Swaps in an antibody Fv designed against ethanolamine kinase

Target, ethanolamine kinase from Neognathae (possibly a single domain): LTVSPEELETLYVQVNKFSLASHFLWACWGLIQDKYSTIDFNFLRYAKLRFKQYFKMKPVVTALQIPK

Starting Fv, numbered sequentially along each chain: VH: QVQLPESGPRLVKPSETLSLTCSVSGESISSAGYEWTWIRQHPGKGLEWIGNILLGISESYSPSLKTRLTISIDTSKNQFYLRLNSATAADTAVYYCARDIFFFFEEYDDDDDDIVWGQGTTVTVSS VL: DIVMTQSPLSLPVTPGEPASISCRSSQSLLHSDGNSFLDWYLQKPGQSPQLLIYLVSNRASGVPDRFSGSGSGTYFTLKISRVEAEDVGVYYCMQDSGKPPTFGQGTKVEIK

Modelled complex:
Amino acid sequence: LTVSPEELETLYVQVNKFSLASHFLWACWGLIQDKYSTIDFNFLRYAKLRFKQYFKMKPVVTALQIPK
Amino acid sequence: QVQLPESGPRLVKPSETLSLTCSVSGESISSAGYEWTWIRQHPGKGLEWIGNILLGISESYSPSLKTRLTISIDTSKNQFYLRLNSATAADTAVYYCARDIFFFFEEYDDDDDDIVWGQGTTVTVSS
Amino acid sequence: DIVMTQSPLSLPVTPGEPASISCRSSQSLLHSDGNSFLDWYLQKPGQSPQLLIYLVSNRASGVPDRFSGSGSGTYFTLKISRVEAEDVGVYYCMQDSGKPPTFGQGTKVEIK
């Protein structure tokens, strides 16, 4: 099985963009858990961590382009 | 350039209400993404977290103080408040307000650690 | 509440020599995603506390690289590779993994 350079680049872009979105999703999840969870864990600090990562990576990741 | 001067009575009698104001200058307290925290430091002892507000999203309170504690923000005056009812000598401390960045709407340099502390205000609870 | 215990509580140092402060938590701060929300603060004489290390090992802005943090679970260490006169003050560890956030008792670092 061979994979073209274009296929590898496309996958790289897709993985990075979904990873960025994942940070945002888990940050929002943390905010929800902070409000409703009975678990003794600082979900707000967790959300802060995930938002920091999202905004740190956002300009780099959103600049990536799928080749066509 | 952001400053967080704390103010309020320096002497409070037992059973009365301890009231403090953190006046925010150099930025808007209503800016999204900031958390506002009260912390106190007892004489000759360590630091104690009191509570915080992430405006519009979250308010958290120290369990040991919660029944006596109110924290609030007045966006029109750009001020962050602490009220602690039924004061006792155990409430004697230096009180700090602090601002931290919860999330960024603009790209910030990692070298900007973003927690800003006020200078602290001493409150003594005594007859 | 999670109790944070620092050792030593007083640490006289000679400038130029290393220093080490430990912090032990009454329960594990390690979470399933691998994070431990453990921070270190320095309060220099007459000043407000300032963040030194966050998330166990990350230096805050403007903090010299002679400061380093390490640890996991219930045991954490702050090291100063070469103490300078400006490093005097009280060092606090703080956990923010469980509620409420709690601080260690402080370690007073002073020049011999």

The structures and binding outcomes below were all computed, and no experimental measurement backs them.

Candidate 1. Heavy-chain F104M replaced a CDR-H3 ring that only grazed target Phe55. After this swap, the predicted affinity was about the same. Methionine grazed Phe55 too, although light-chain Asp96 lost a hydrogen bond to target Asn42. So marginal a contact probably had little need of a ring. The starting design remained the parent.

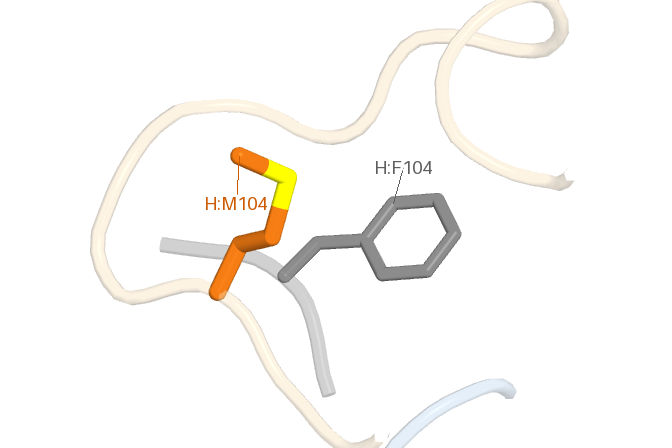
Heavy-chain F104M, with the old side chain in gray and the new in orange; target residues, blue in these close-ups, are too distant to appear here. These views use one predicted model apiece and draw its polar contacts as dashes; the description keeps to bonds found in a majority of the models.

Candidate 2. Light-chain S97T changed a CDR-L3 serine whose backbone hydrogen-bonded to that of target Asn42. On introducing it, we saw essentially steady binding in the model. Threonine kept that bond, which needs no particular side chain, and added packing against target Phe41, apparently too little to matter. The parent stood.

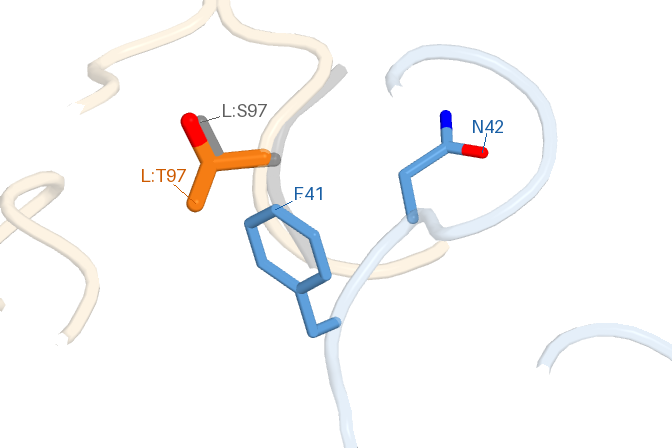
Light-chain S97T beside target Phe41 and Asn42.

Candidate 3. Heavy-chain F103I altered a CDR-H3 residue lying against target Phe51 and Phe55. With this variant, the Fv was predicted to bind much as before. Isoleucine reached both rings, suggesting that hydrophobic bulk served this patch about as well as aromaticity. The swap was not carried forward.

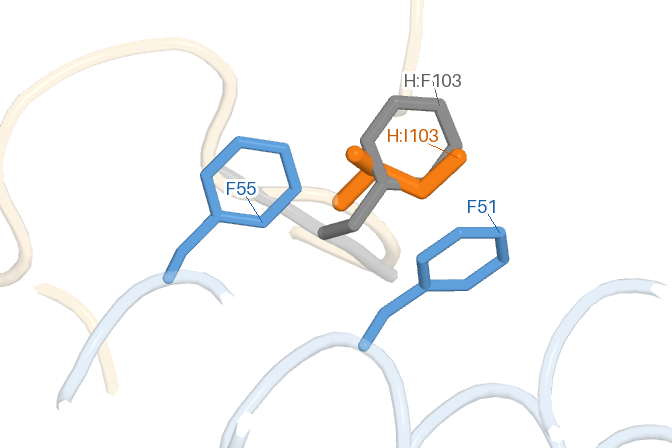
Heavy-chain F103I with target Phe51 and Phe55.

Candidate 4. Light-chain K99F removed a CDR-L3 lysine that formed a salt bridge with target Asp34 and a backbone hydrogen bond with target Asp40. The K99F form was predicted to grip the target far less tightly. It could not be placed reliably, so its contacts were unknown. A nonpolar ring was plausibly a poor substitute for a positive charge near two carboxylates. Lysine stayed.

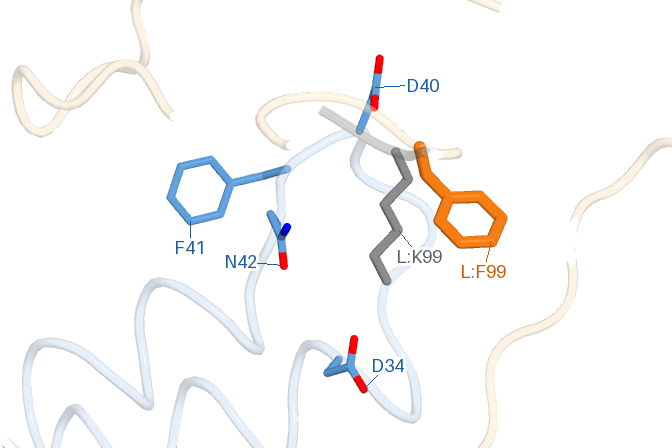
Light-chain K99F with target Asp34, Asp40, Phe41 and Asn42.

Candidate 5. Light-chain D33N neutralized a CDR-L1 aspartate resting against target Tyr46. From what the model said, it likely had little effect on binding. Asparagine merely brushed target Phe41 and Tyr46, and light-chain Tyr54 lost its hydrogen bond to target Lys52. The aspartate had made no salt bridge, which may be why its charge was dispensable. The parent was unchanged.

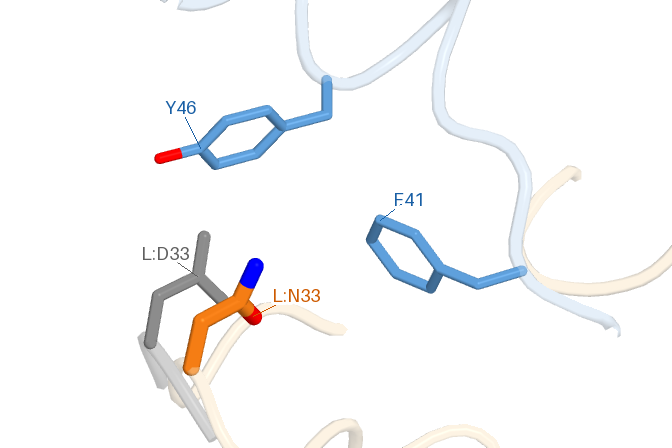
Light-chain D33N near target Phe41 and Tyr46.

Candidate 6. Heavy-chain F102L + heavy-chain F104L + light-chain F37Q replaced three rings. Phe102 had packed against target Leu31, Leu44, Ala47, Lys48 and Phe51, Phe104 had skimmed target Phe55, and Phe37 had covered target Phe41, Arg45 and Tyr46. After these swaps, the predicted affinity was much lower, and no dependable binding arrangement emerged. Polar glutamine may have suited the target's aromatic patch poorly, but no swap could be blamed individually. All were discarded.

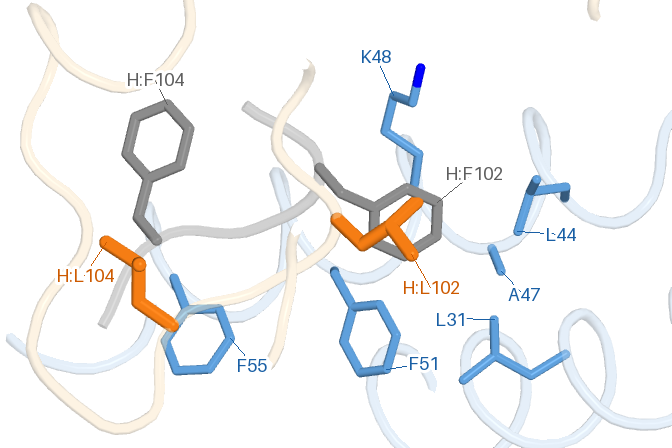
Heavy-chain F102L + F104L with target Leu31, Leu44, Ala47, Lys48, Phe51 and Phe55.

Candidate 7. Heavy-chain D110S + light-chain S97T + light-chain K99Y changed an aspartate just within reach of target Lys56, the serine bonded to target Asn42, and the lysine paired with target Asp34. With these introduced, we saw looser predicted binding. Ser110 made no lasting contact, Thr97 behaved as in candidate 2, and Tyr99 kept the backbone bond to target Asp40 but lacked the salt bridge. Since S97T alone had been neutral and K99F harmful, the lost lysine was the likeliest cause. The parent was retained.

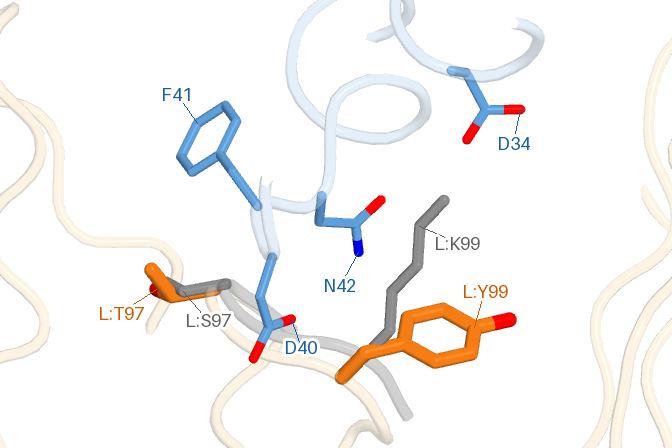
Light-chain K99Y + S97T with target Asp34, Asp40, Phe41 and Asn42.

Candidate 8. Light-chain G98F put a ring on a CDR-L3 glycine that had scarcely met target Asp40. With this variant, the Fv was predicted to bind more tightly. Phe98 packed against target Asp40 and Phe41. Light-chain Lys99 now bonded to Asp40 backbone to backbone and leaned on target Asn42, while light-chain Phe37 reached target Leu49. The ring probably covered loop surface that glycine had left bare. This became the parent.

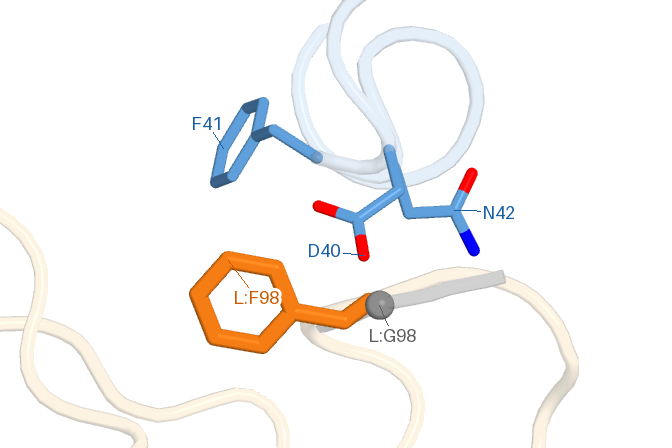
Light-chain G98F against target Asp40, Phe41 and Asn42.

Candidate 9. Heavy-chain F102V shrank the CDR-H3 residue that touched target Leu31, Leu44, Ala47, Lys48 and Phe51. The F102V form gripped the target more tightly in the prediction. Valine gave up Leu31 and Ala47 but held the rest. Heavy-chain Glu35 gained packing on target Leu44, heavy-chain Ser58 shifted its packing from Leu44 to target Lys35, and heavy-chain Ile57 gained a backbone hydrogen bond to Lys35. A compact side chain perhaps let neighboring loops settle better; leucine, tried only alongside other swaps, offered no clean comparison. F102V joined G98F in the parent.

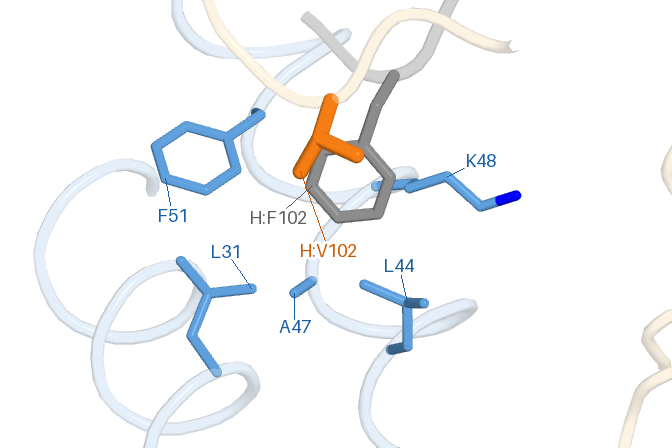
Heavy-chain F102V among target Leu31, Leu44, Ala47, Lys48 and Phe51.

Candidate 10. Heavy-chain F103K + light-chain D96W + light-chain P101Y touched both CDR3 loops. Phe103 had contacted target Leu31, Phe51 and Phe55. Asp96 had hydrogen-bonded to target Asn42 and formed a salt bridge with target Arg45, while Pro101 lay at the fringe of Asn42. According to the model, the combination likely diminished binding severely, and its position on the target was uncertain. A charge on a hydrophobic patch, or bulky rings in a polar site, could each have been responsible. None was kept.

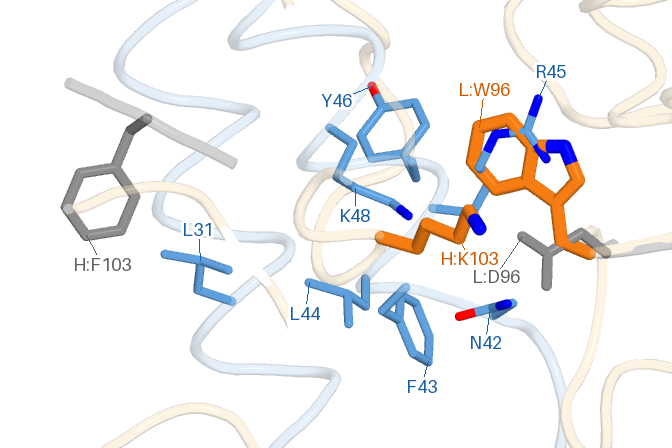
Light-chain D96W + heavy-chain F103K, laid onto the parent's pose, near target Leu31, Asn42, Arg45 and Lys48.

Candidate 11. Heavy-chain I57Y enlarged a CDR-H2 residue whose backbone bonded to target Lys35. After this swap, the predicted affinity was lower. Tyrosine packed on target Leu31 instead, and light-chain Asn35 reached target Leu49. However, heavy-chain Glu35 lost its salt bridge to target Lys48, and heavy-chain Phe103 and Phe104 left target Phe55. The larger ring may have nudged the heavy chain out of position. Isoleucine stayed.

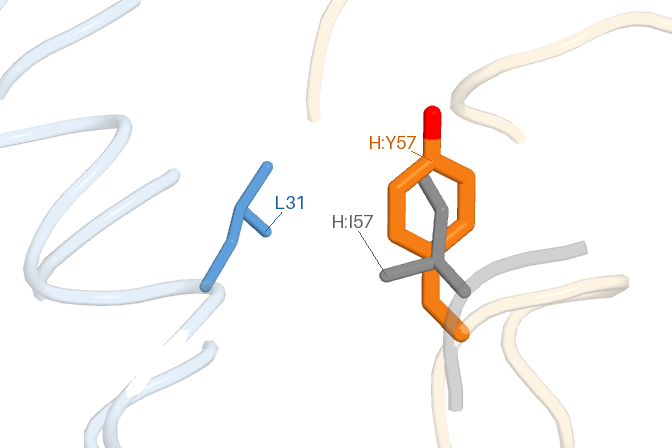
Heavy-chain I57Y beside target Leu31.

Candidate 12. Heavy-chain D100E + light-chain D39E + light-chain L55F lengthened two aspartates, paired with target Lys48 and Arg45 respectively, and enlarged a leucine that grazed target Arg45 and Leu49. On introducing them, we saw looser binding in the model. Glu100 bridged both Arg45 and Lys48 and Phe55 packed on Leu49, but Glu39 had no stable contact. Heavy-chain Glu35 switched from Lys48 to Arg45, and heavy-chain Phe103 left target Phe55. The longer acids seemed to have disturbed the charge pairing, though this candidate could not separate the three swaps. The parent stood.

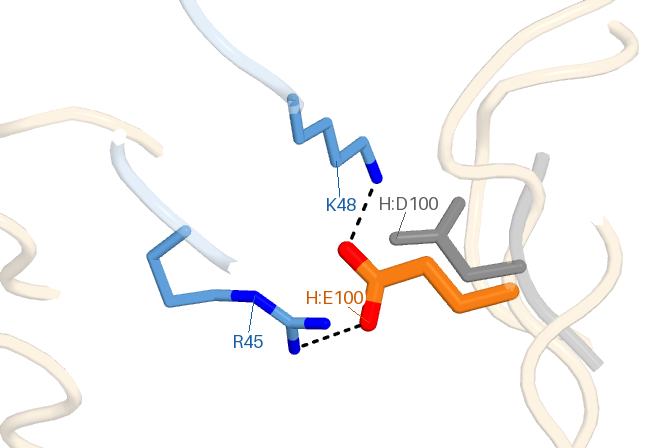
Heavy-chain D100E with target Arg45 and Lys48.

Candidate 13. Light-chain F98Y added a hydroxyl to the ring covering target Asp40 and Phe41. With this variant, the Fv was expected to bind about as before. Tyrosine made the same contacts, so the shared ring was probably what mattered. Phenylalanine was retained.

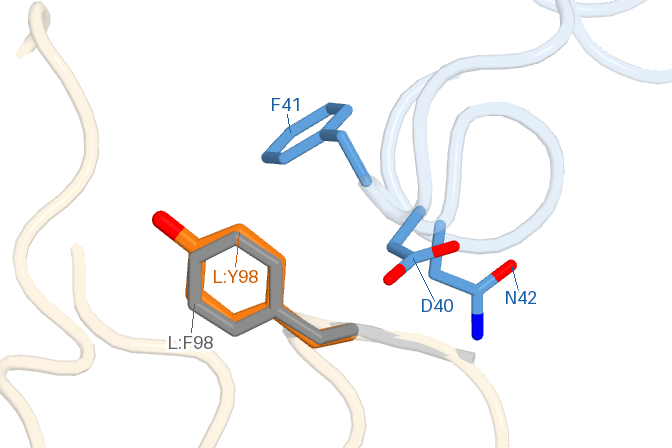
Light-chain F98Y with target Asp40, Phe41 and Asn42.

Candidate 14. Light-chain D96N took the charge from the aspartate engaging target Asn42 and Arg45. The D96N form was predicted to grip less tightly. Asparagine preserved the hydrogen bonds and packing but could not make the Arg45 salt bridge. Heavy-chain Glu35 again turned from target Lys48 to Arg45, and heavy-chain Val102 lost target Phe51. With the shape nearly unchanged, the missing charge was the probable cause. Aspartate stayed.

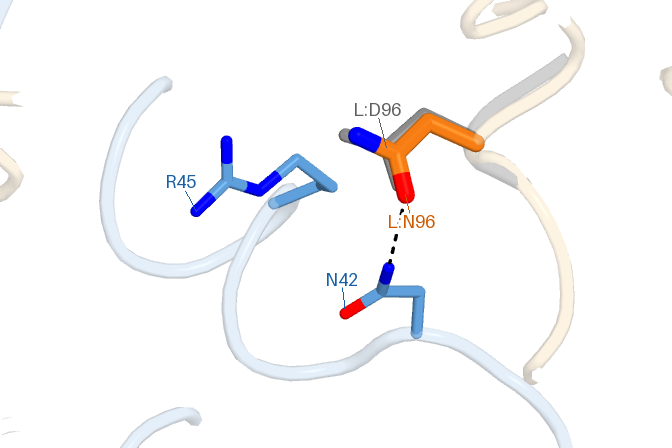
Light-chain D96N with target Asn42 and Arg45.

Candidate 15. Heavy-chain D110P changed a CDR-H3 residue that had no persistent target contact in this parent. From what the model said, it likely left binding about the same. Proline made no persistent contact either, and its rigidity apparently mattered little at this peripheral site. The swap was not adopted.

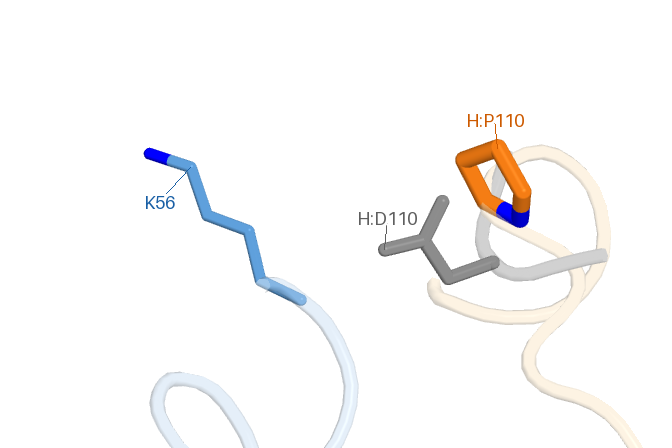
Heavy-chain D110P near target Lys56.

Candidate 16. Light-chain K99L replaced the lysine contacting target Asp34, Asp40 and Asn42 with a branched hydrocarbon. After this swap, the predicted affinity was lower. Leucine kept the Asp40 backbone bond and Asn42 packing, but the Asp34 salt bridge disappeared. The heavy chain also lost its Glu35 bridge to target Lys48 and the packing of Phe103 and Phe104 on target Phe55. Together with the phenylalanine and tyrosine variants, this pointed to a need for positive charge at position 99. The parent was unchanged.

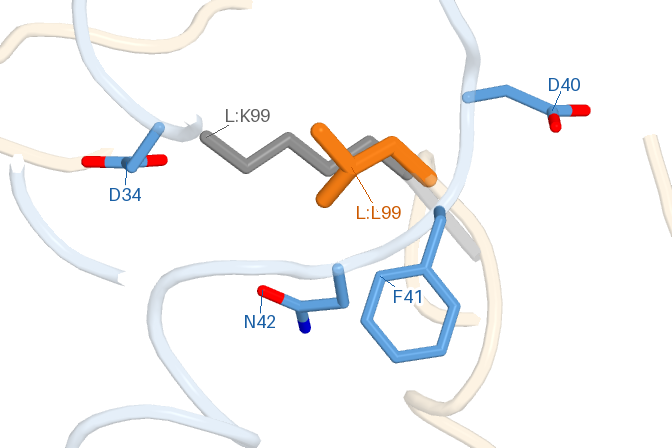
Light-chain K99L with target Asp34, Asp40, Phe41 and Asn42.

Candidate 17. Light-chain D39E, now alone, added one methylene to an aspartate paired with target Arg45. On introducing it, we saw looser predicted binding. Glutamate held no steady contact, and heavy-chain Glu35 and Asp100 took up Arg45, with Glu35 abandoning target Lys48. Heavy-chain Ile57 and Phe103 lost target Lys35 and Phe55 respectively. The site apparently required the shorter acid, which could also account for candidate 12. Aspartate was kept.

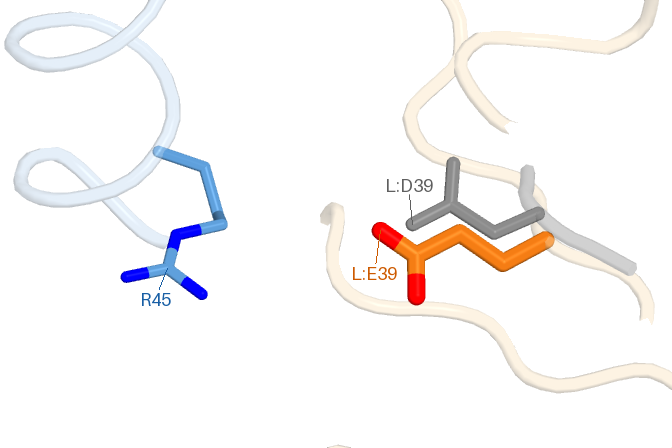
Light-chain D39E near target Arg45.

Candidate 18. Heavy-chain S58T + I101L + F104V changed a serine that hydrogen-bonded to target Asp34 and packed on target Lys35, an isoleucine that brushed target Lys48, and a ring now resting on target Phe55. With this variant, the Fv was predicted to bind more tightly. Thr58 kept serine's contacts and added packing on Asp34, while Leu101 and Val104 matched their predecessors. Heavy-chain Ile57 lost its backbone bond to Lys35. Threonine's extra methyl may have helped, but no swap was tested singly. All three were carried forward.

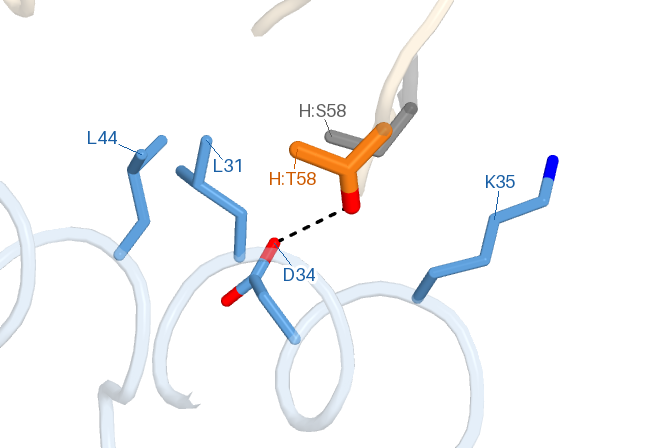
Heavy-chain S58T with target Leu31, Asp34, Lys35 and Leu44.

Candidate 18 was the best design overall, carrying heavy-chain S58T + I101L + F102V + F104V and light-chain G98F. Its interface was confidently modelled, and its predicted binding was far stronger than that of the starting Fv.

Final sequence: VH: QVQLPESGPRLVKPSETLSLTCSVSGESISSAGYEWTWIRQHPGKGLEWIGNILLGITESYSPSLKTRLTISIDTSKNQFYLRLNSATAADTAVYYCARDLVFVFEEYDDDDDDIVWGQGTTVTVSS VL: DIVMTQSPLSLPVTPGEPASISCRSSQSLLHSDGNSFLDWYLQKPGQSPQLLIYLVSNRASGVPDRFSGSGSGTYFTLKISRVEAEDVGVYYCMQDSFKPPTFGQGTKVEIK

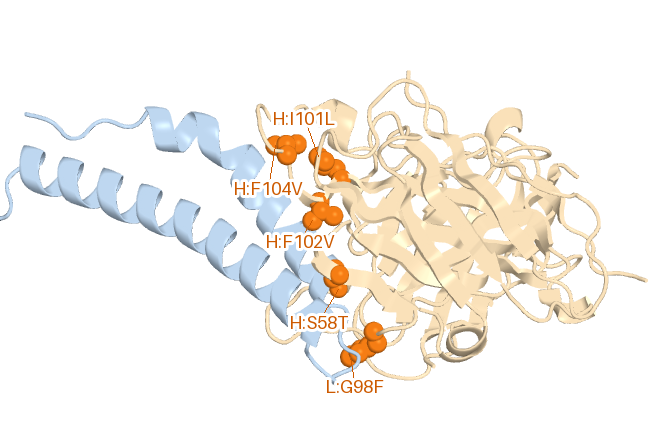
The final complex, with the target pale blue, the Fv pale orange and the side chains that differ from the start as orange spheres.

For this target, the predictions favored precisely placed charges: short acids at light-chain 39 and 96 for target Arg45, and lysine at light-chain 99 for target Asp34. Heavy-chain Glu35 and Asp100 paired with target Lys48, and loss of the Glu35 bridge repeatedly accompanied weaker predicted binding. Heavy-chain Asp113 also bridged to target Lys52 in the final model, although that position was never varied.

Around these charges, the predictions favored hydrophobic side chains of suitable size. Light-chain 98 suited phenylalanine or tyrosine over target Asp40 and Phe41, while light-chain Phe37 covered target Phe41, Arg45, Tyr46 and Leu49. Heavy-chain 102 did better with compact valine against target Leu44, Lys48 and Phe51. Heavy-chain 103 accepted phenylalanine or isoleucine against target Phe51 and Phe55, and heavy-chain 104 needed no ring. A small hydroxyl side chain at heavy-chain 58 supplied a hydrogen bond to target Asp34.

The predictions argued against neutralizing light-chain Asp96 or Lys99, lengthening light-chain Asp39, or placing tyrosine at heavy-chain 57. Combinations that put polar or charged residues on the target's aromatic patches also fared badly, though those swaps were never isolated.